Target, a haloacid dehalogenase-like hydrolase from Mycosphaerellales: MATSEKNVVFDVVGTLVGYEVLNEAIDKRMGDRLRAQGIEPSFMGYTWIEVAEREYTYLSMSGKYVTFAGCFEQLFWRILFKAGIVNARDFASTDDLTYIMEEGYMKLQLRPGAS

Starting minibinder, 77 residues: GAEAAYIVYLLAGMINYLIDRQHDPMTEEEKETFKEMLEGIIKLVDSALRYIPDLTERQKRALRRMRRRAQEILDSA

Computed backbone of the complex, before any changes:
């Protein structure tokens, strides 16, 4: 029941509900800075996942082995650039990224039924 | 058939992603993975042209254009 209910939520509303932990971590760590630039934390989280899925898929299609976690983590700076941040490395730090990876991304991987 | 159309669609998505990505600032490591993806789509296009038996002429032309574009980006990289 519990695993089946979580799978149903993931399958039906997974984009909106399944990424809540990530979006909350982005908001908690960087939300005020992002909103000051006109960037919603939930839009950053959504975009980050979508680009990571594409990059991972195209690397896999090209025969290149990478982990999804590594691909996702590497994209943080490029996502900020694409959002219009003039100098991503002045805007954010590796400590910001580490927080989001540990409190957001890694907690998505611990969800039952998530692949 | 429908499988051929889907494969061509997927490869079109890949080349369009790479065309956009070429303008992103990249580290040296990211430049290497970018080149690997360009080489990858070239190999995928070559395989599609060789092994998919029911490609239309329009689909073949699209695949050849993708290959040319990937090669042009590689040559300029």
């Amino acid at each position: 029941m519990a695993t089946s209910e979580k799978n149903v939520v993931f399958d039906v509303v997974g984009t909106l509900v399944g990424y809540e932990v990530l979006n909350e971590a982005i908001d908690k760590r960087m939300g005020d800075r992002l909103r000051a630039q006109g960037i919603e934390p939930s839009f950053m989280g959504y975009t980050w996942i979508e680009v990571a899925e594409r990059e991972y898929t195209y690397l896999s299609m090209s025969g290149k082995y990478v982990t999804f976690a590594g691909c996702f983590e590497q994209l943080f700076w490029r996502i900020l650039f694409k959002a219009g941040i003039v100098n991503a490395r002045d805007f954010a730090s590796t400590d910001d990224l580490t927080y989001i990876m540990e409190e957001g991304y890694m907690k998505l991987q611990l969800r039952p039924g998530a692949s | 058939g429908a499988e051929a159309a889907y494969i061509v669609y997927l490869l079109a998505g890949m080349i369009n992603y790479l065309i956009d990505r070429q303008h992103d600032p990249m580290t040296e490591e990211e430049k290497e993975t970018f080149k690997e993806m360009l080489e990858g789509i070239i190999k995928l296009v070559d395989s599609a042209l060789r092994y998919i038996p029911d490609l239309t002429e329009r689909q073949k032309r699209a695949l050849r254009r993708m290959r040319r574009r990937a090669q042009e980006i590689l040559d300029s990289a």

The site was largely helical and mixed hydrophobic with charged side chains. In the binder's first helix, Gly13, Met14 and Tyr17 gathered around target Tyr58, while Asp20 and Arg21 paired with target Lys82 and Glu55, respectively. The following loop lay against target Arg78, Phe81 and Lys82, and the second helix reached target Tyr58, Leu59, Met61, Lys64 and Gln74. All structures and effects on binding were computed, not measured.

Step 1 changed methionine 14 to isoleucine and glutamate 30 to tyrosine, and was predicted to impair binding severely. Met14 had rested on target Tyr58 and Glu30 on target Gln74. The variant could not be placed reliably, so its contacts were unknown, and the starting design was retained.

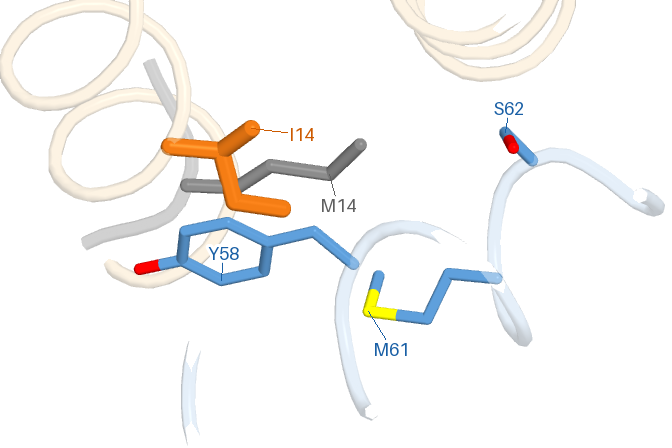
Methionine 14 to isoleucine, with the old side chain gray, the new one orange, and target Tyr58, Met61 and Ser62 blue. The close-ups each come from a single predicted structure, whose polar contacts are dashed; the description keeps to bonds found in a majority of the models.

In step 2, aspartates 20 and 24 to glutamate, with leucine 44 to phenylalanine, were predicted to weaken binding greatly. Position 20 lost its salt bridge to target Lys82, whereas Glu24 still paired with target Arg78 and Lys82, and Phe44 still met target Met61. The lost bridge may have contributed, but it was not tested alone.

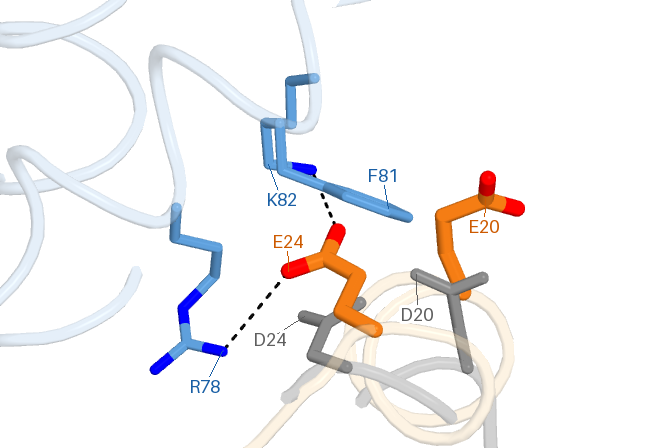
Aspartates 20 and 24 to glutamate, beside target Arg78, Phe81 and Lys82.

Step 3 combined glutamate 29 to asparagine, glutamate 30 to glutamine and threonine 33 to aspartate, and was predicted to be highly damaging. Glu30 had leaned on target Gln74, which Glu29 only grazed, and Thr33 had brushed target Leu59 and Lys64. No dependable complex emerged to explain the loss.

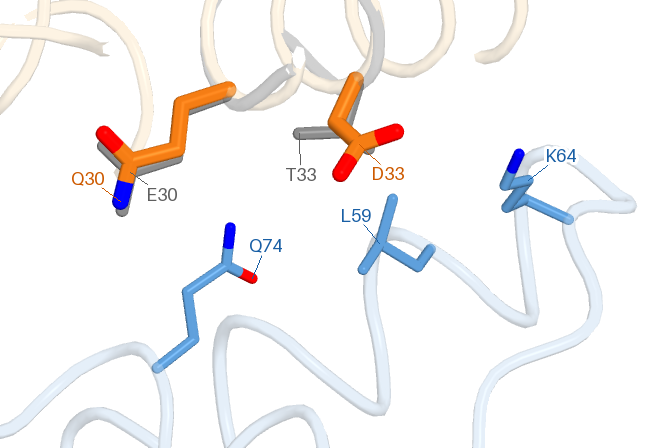
Threonine 33 to aspartate and glutamate 30 to glutamine, overlaid on the earlier pose near target Leu59, Lys64 and Gln74.

Aspartate 24 to glutamate and proline 25 to asparagine, in step 4, were predicted to be tolerated, leaving binding about the same. The binder sat differently, and these loop positions gave up their contacts with target Arg78, Phe81 and Lys82. Those losses did not explain the neutral result, and the edits were not kept.

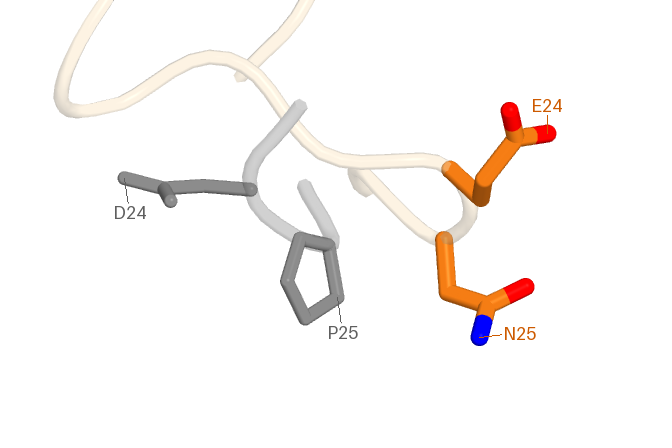
Aspartate 24 to glutamate and proline 25 to asparagine, with the old binder overlaid on the new pose and no target residue nearby.

Step 5 changed glycine 13 to asparagine, glutamate 36 to arginine and leucine 44 to methionine, and was predicted to weaken binding sharply. The Gly13 backbone had hydrogen-bonded to target Arg54 and Tyr58, Glu36 had paired with target Lys64, and Leu44 had covered target Met61. The variant's placement was uncertain, although crowding at position 13 or repulsion between Arg36 and the lysine was plausible.

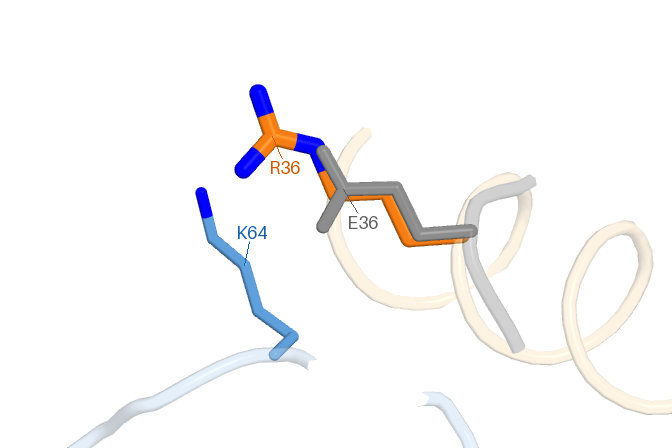
Glutamate 36 to arginine, beside target Lys64.

In step 6, leucine 11 to lysine, glutamate 30 to glutamine and threonine 33 to serine were predicted to be very damaging. Leu11 and Thr33 had only skimmed the target, the former at target Met61, while Glu30 had lain against target Gln74. Without a trustworthy new arrangement, the cause remained open.

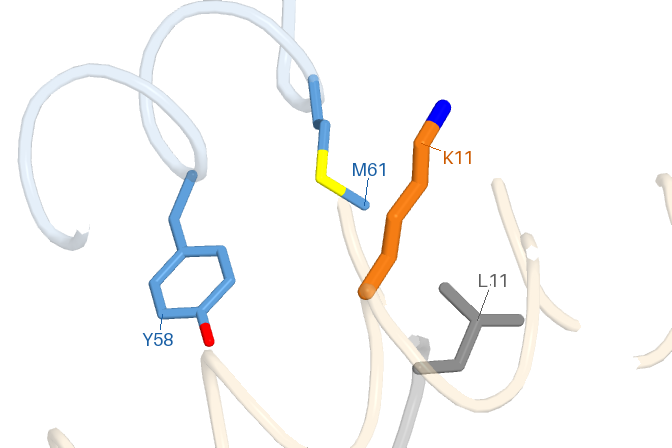
Leucine 11 to lysine, overlaid on the earlier pose near target Tyr58 and Met61.

Step 7 changed threonine 27 to tryptophan, glutamate 36 to aspartate and methionine 37 to leucine, and was predicted to improve binding. Thr27 had made no lasting contact, but Trp27 nestled among target Trp77, Arg78, Phe81 and Arg89. A broad indole ring suits aromatic neighbours and the flat faces of arginines, which may explain the gain, though no edit was isolated. Asp36 touched target Lys64 without the former salt bridge, and Leu37 added target Glu55 to the methionine's contacts with target Tyr58 and Leu59. Binder Glu29 also gained a backbone hydrogen bond with target Gln74 and a salt bridge to target Arg89. This became the best design so far.

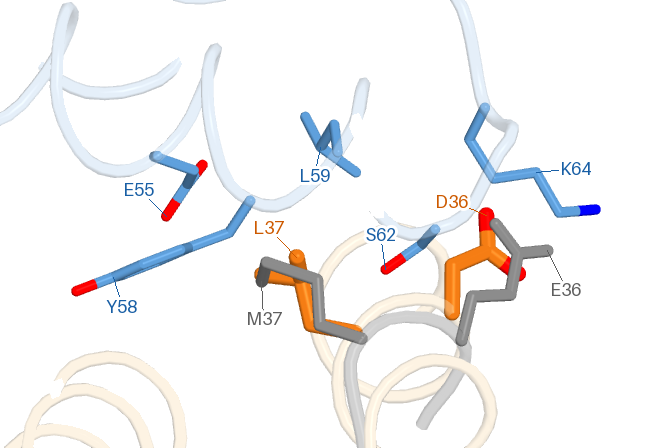
Methionine 37 to leucine and glutamate 36 to aspartate, near target Glu55, Tyr58, Leu59 and Lys64.

Isoleucine 15 to serine and histidine 23 to glycine, in step 8, were predicted to strengthen binding. Neither position engaged the target consistently before or after, so contacts offered no explanation. Glycine at the end of the first helix might have eased the turn into the loop. Both edits were carried forward.

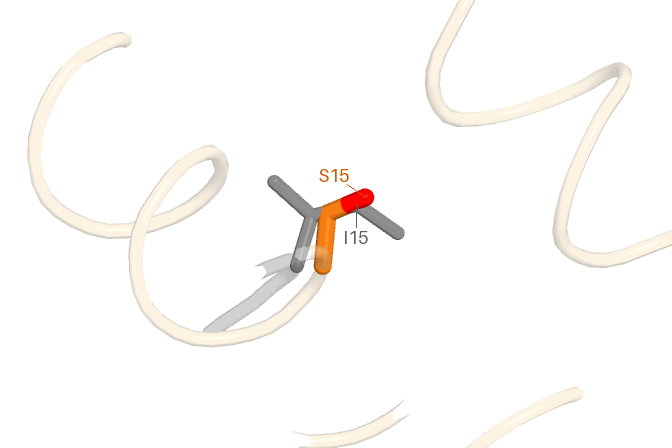
Isoleucine 15 to serine, with no target residue close enough to draw.

Step 9, arginine 21 to glutamine with leucine 44 to threonine, was predicted to impair binding relative to the best design so far. Arg21 had paired with target Glu55 while lying against the like-charged target Arg78; Gln21 instead hydrogen-bonded to that arginine. The smaller Thr44 scarcely reached target Met61, although binder Leu10 now met it. Either the lost salt bridge or the shorter side chain at 44 could have been responsible.

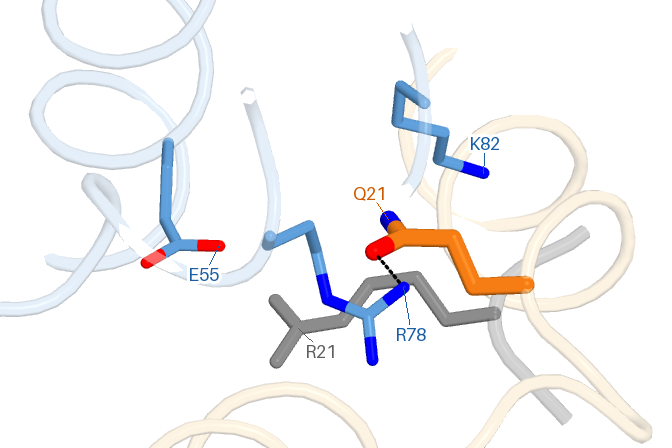
Arginine 21 to glutamine, among target Glu55, Arg78 and Lys82.

In step 10, glutamate 29 to leucine and leucine 44 to tyrosine were predicted to weaken binding greatly. The uncharged Leu29 lost the links to target Gln74 and Arg89, and Tyr44 only grazed target Met61. Binder Met26 took over target Trp77 from Trp27, and binder Asp24 lost its bridge to target Lys82, suggesting a wider disturbance of the loop.

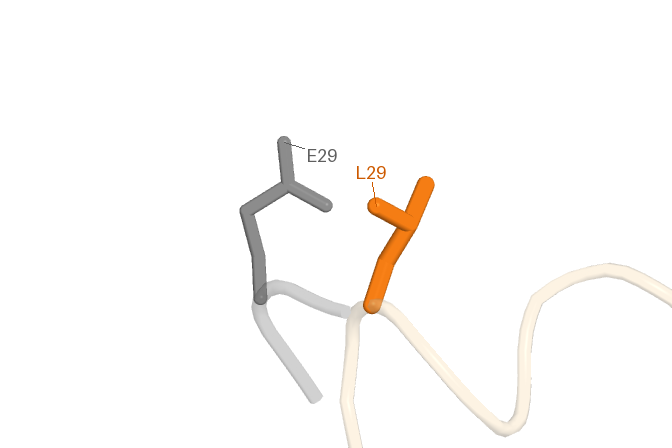
Glutamate 29 to leucine, with the old binder overlaid on the new pose and no target residue nearby.

Step 11 changed tryptophan 27 to phenylalanine, glutamate 30 to isoleucine and threonine 33 to leucine, and was predicted to be severely damaging. In the best design so far, Glu30 paired with target Arg78 and Thr33 hydrogen-bonded to target Gln74. Aliphatic side chains could do neither, and phenylalanine offered a smaller ring to target Trp77 and Phe81. These remained inferences, as the variant had no reliable placement.

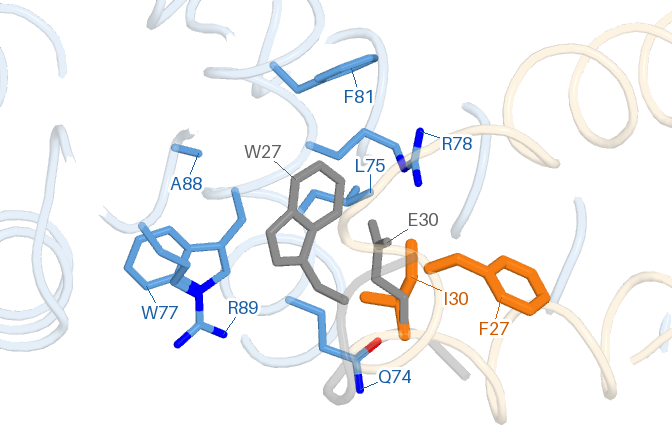
Tryptophan 27 to phenylalanine and glutamate 30 to isoleucine, overlaid on the earlier pose near target Gln74, Trp77, Arg78, Phe81 and Arg89.

Arginine 21 to tyrosine and glutamate 29 to glutamine, in step 12, were predicted to impair binding heavily. Tyr21 lay against target Arg78 and Lys82 without the bridge to target Glu55, and neutral Gln29 hardly reached target Arg89. Binder Asp24 lost its bridge to target Arg78 and binder Trp27 left target Trp77, resembling the disturbance in step 10.

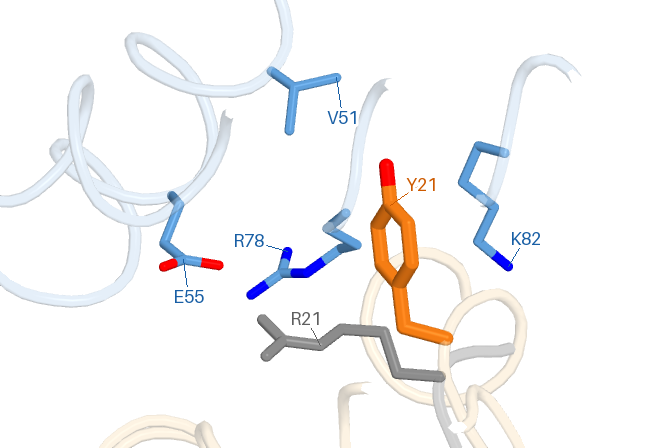
Arginine 21 to tyrosine, near target Val51, Glu55, Arg78 and Lys82.

Step 13 combined methionine 14 to phenylalanine, aspartate 24 to valine and glutamate 39 to arginine, and was predicted to weaken binding. Phe14 stayed on target Tyr58, and position 39 remained out of steady contact. Val24 kept target Phe81 but forfeited the salt bridges to target Arg78 and Lys82, a likely cost.

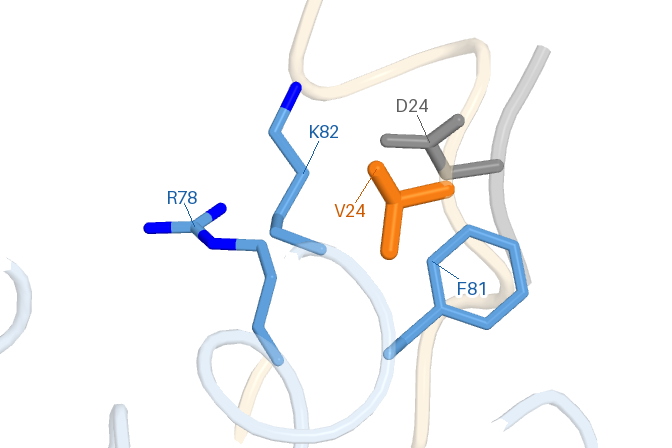
Aspartate 24 to valine, beside target Arg78, Phe81 and Lys82.

In step 14, aspartate 24 to valine and tryptophan 27 to valine were predicted to be damaging. Val24 touched target Arg78 and Phe81 but offered no charge. Val27 retained only a glancing contact with target Arg89, which also lost its bridge to binder Glu29. Valine seemed too small to span the surface the indole had covered.

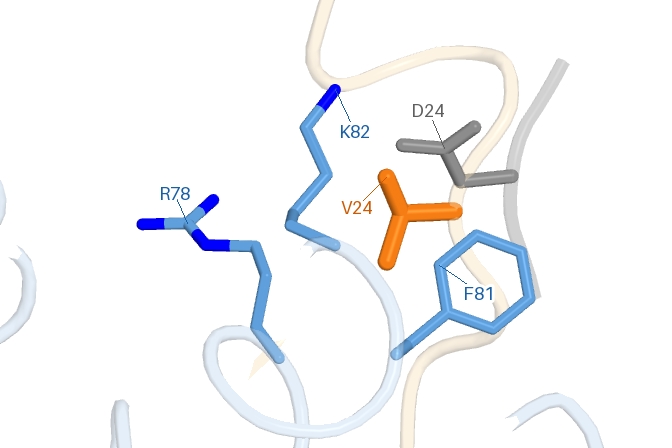
Aspartate 24 to valine, with target Arg78, Phe81 and Lys82.

Step 15 changed tryptophan 27 to threonine and aspartate 36 to glutamate, and was predicted to impair binding severely. Both edits restored starting residues, replacing the indole and an aspartate that by then formed a salt bridge with target Lys64. Losing the ring's packing was a plausible cause, but the complex was too uncertain to confirm it.

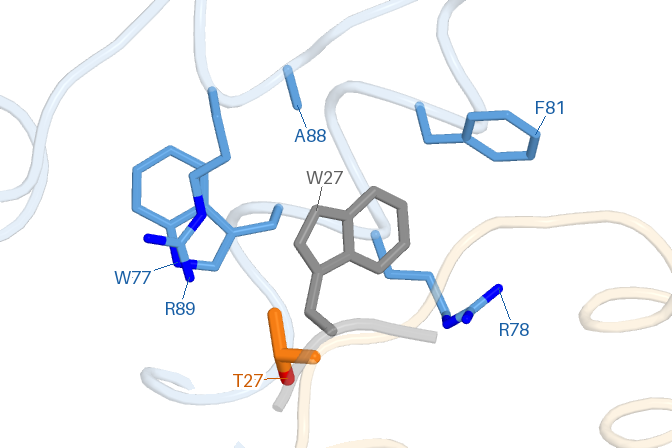
Tryptophan 27 to threonine, overlaid on the earlier pose near target Trp77, Arg78, Phe81 and Arg89.

Tyrosine 17 to tryptophan, glutamate 29 to asparagine and leucine 37 to glutamine, in step 16, were predicted to be highly damaging. Tyr17 had lain across target Arg54, Glu55 and Tyr58, hydrogen-bonding to the glutamate. Leu37 had covered target Glu55, Tyr58 and Leu59, and Glu29 had paired with target Arg89. No credible arrangement was found; added bulk, lost charge or buried polarity could each have mattered.

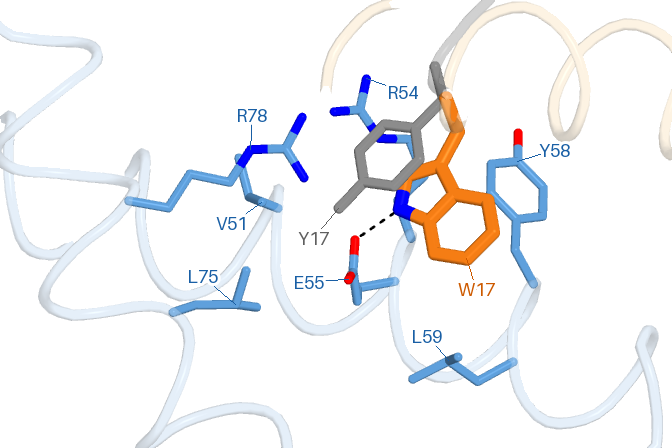
Tyrosine 17 to tryptophan, among target Val51, Arg54, Glu55, Tyr58 and Leu59.

Step 17 changed arginine 21 to phenylalanine and glutamate 57 to proline, and was predicted to be advantageous. Phe21 gave up the bridge to target Glu55 but stayed against target Arg78, perhaps replacing charge repulsion with favorable ring packing. Glutamine and tyrosine had also removed the charge and fared worse, although each came with another interface edit. Position 57, in the third helix, had no steady target contact before or after, but an indirect contribution could not be excluded. Both edits joined the best design so far.

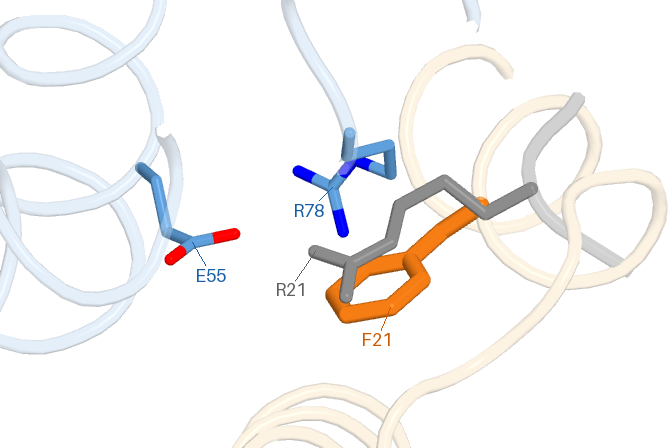
Arginine 21 to phenylalanine, beside target Glu55 and Arg78.

In step 18, tryptophan 27 to threonine and aspartate 36 to isoleucine were predicted to weaken binding. Thr27 merely brushed target Arg89, and Ile36 touched target Lys64 without pairing with its charge. Binder Glu29 and Thr33 also lost their polar links to the target, suggesting effects beyond the edited side chains.

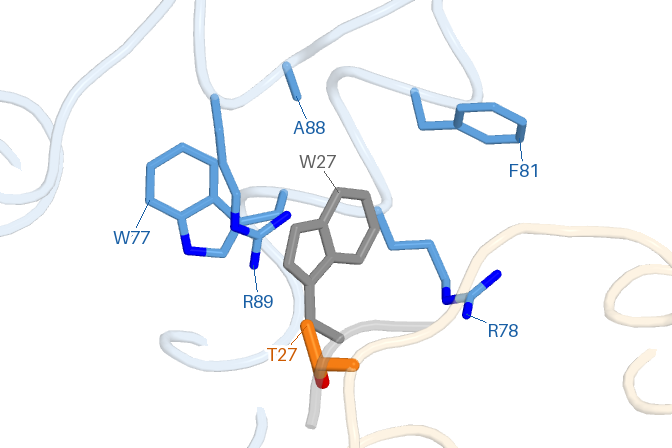
Tryptophan 27 to threonine, near target Trp77, Arg78, Phe81 and Arg89.

Step 19 combined methionine 26 to glutamine, glutamate 39 to arginine and tyrosine 51 to asparagine, and was predicted to impair binding greatly. None of these binder positions had held a steady target contact, and only Gln26 gained one, with target Trp77. Binder Trp27 came away from target Trp77 and Arg78, and binder Asp24 lost its bridge to target Lys82, so a displaced loop was again a possible cause.

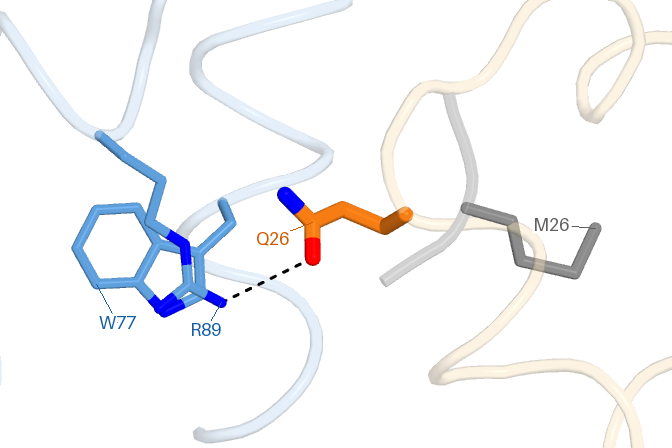
Methionine 26 to glutamine, beside target Trp77 and Arg89.

The best design overall carried the edits of steps 7, 8 and 17: GAEAAYIVYLLAGMSNYLIDFQGDPMWEEEKETFKDLLEGIIKLVDSALRYIPDLTPRQKRALRRMRRRAQEILDSA

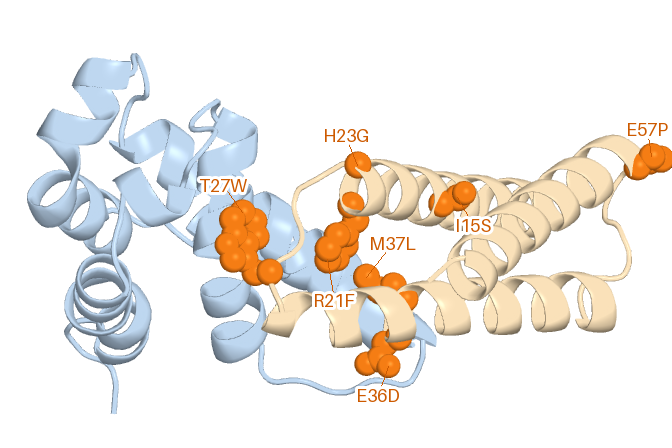
The final complex, with the target pale blue, the binder pale orange and side chains that differ from the start as orange spheres.

This design had a confidently modelled interface and was predicted to bind far better than the start. Because edits always came in groups, preferences at single positions remained inferences. The predictions favored a large aromatic side chain, Trp27, against target Trp77, Arg78, Phe81 and Arg89, along with Phe21 on target Arg78. Binder Gly13, Met14, Tyr17 and Leu37 supplied backbone hydrogen bonds and aromatic or aliphatic packing around target Tyr58, while binder Leu10 and Leu44 covered target Met61.

The predictions also favored acids facing the target's basic residues: Asp24 for target Arg78 and Lys82, Glu29 for target Arg89, Glu30 for target Arg78 and Asp36 for target Lys64. The small, polar Thr33 added a hydrogen bond to target Gln74. They disfavored combinations that shrank Trp27, neutralized or reversed those acids, replaced Leu44, or brought binder position 26 onto target Trp77 in place of the binder's tryptophan.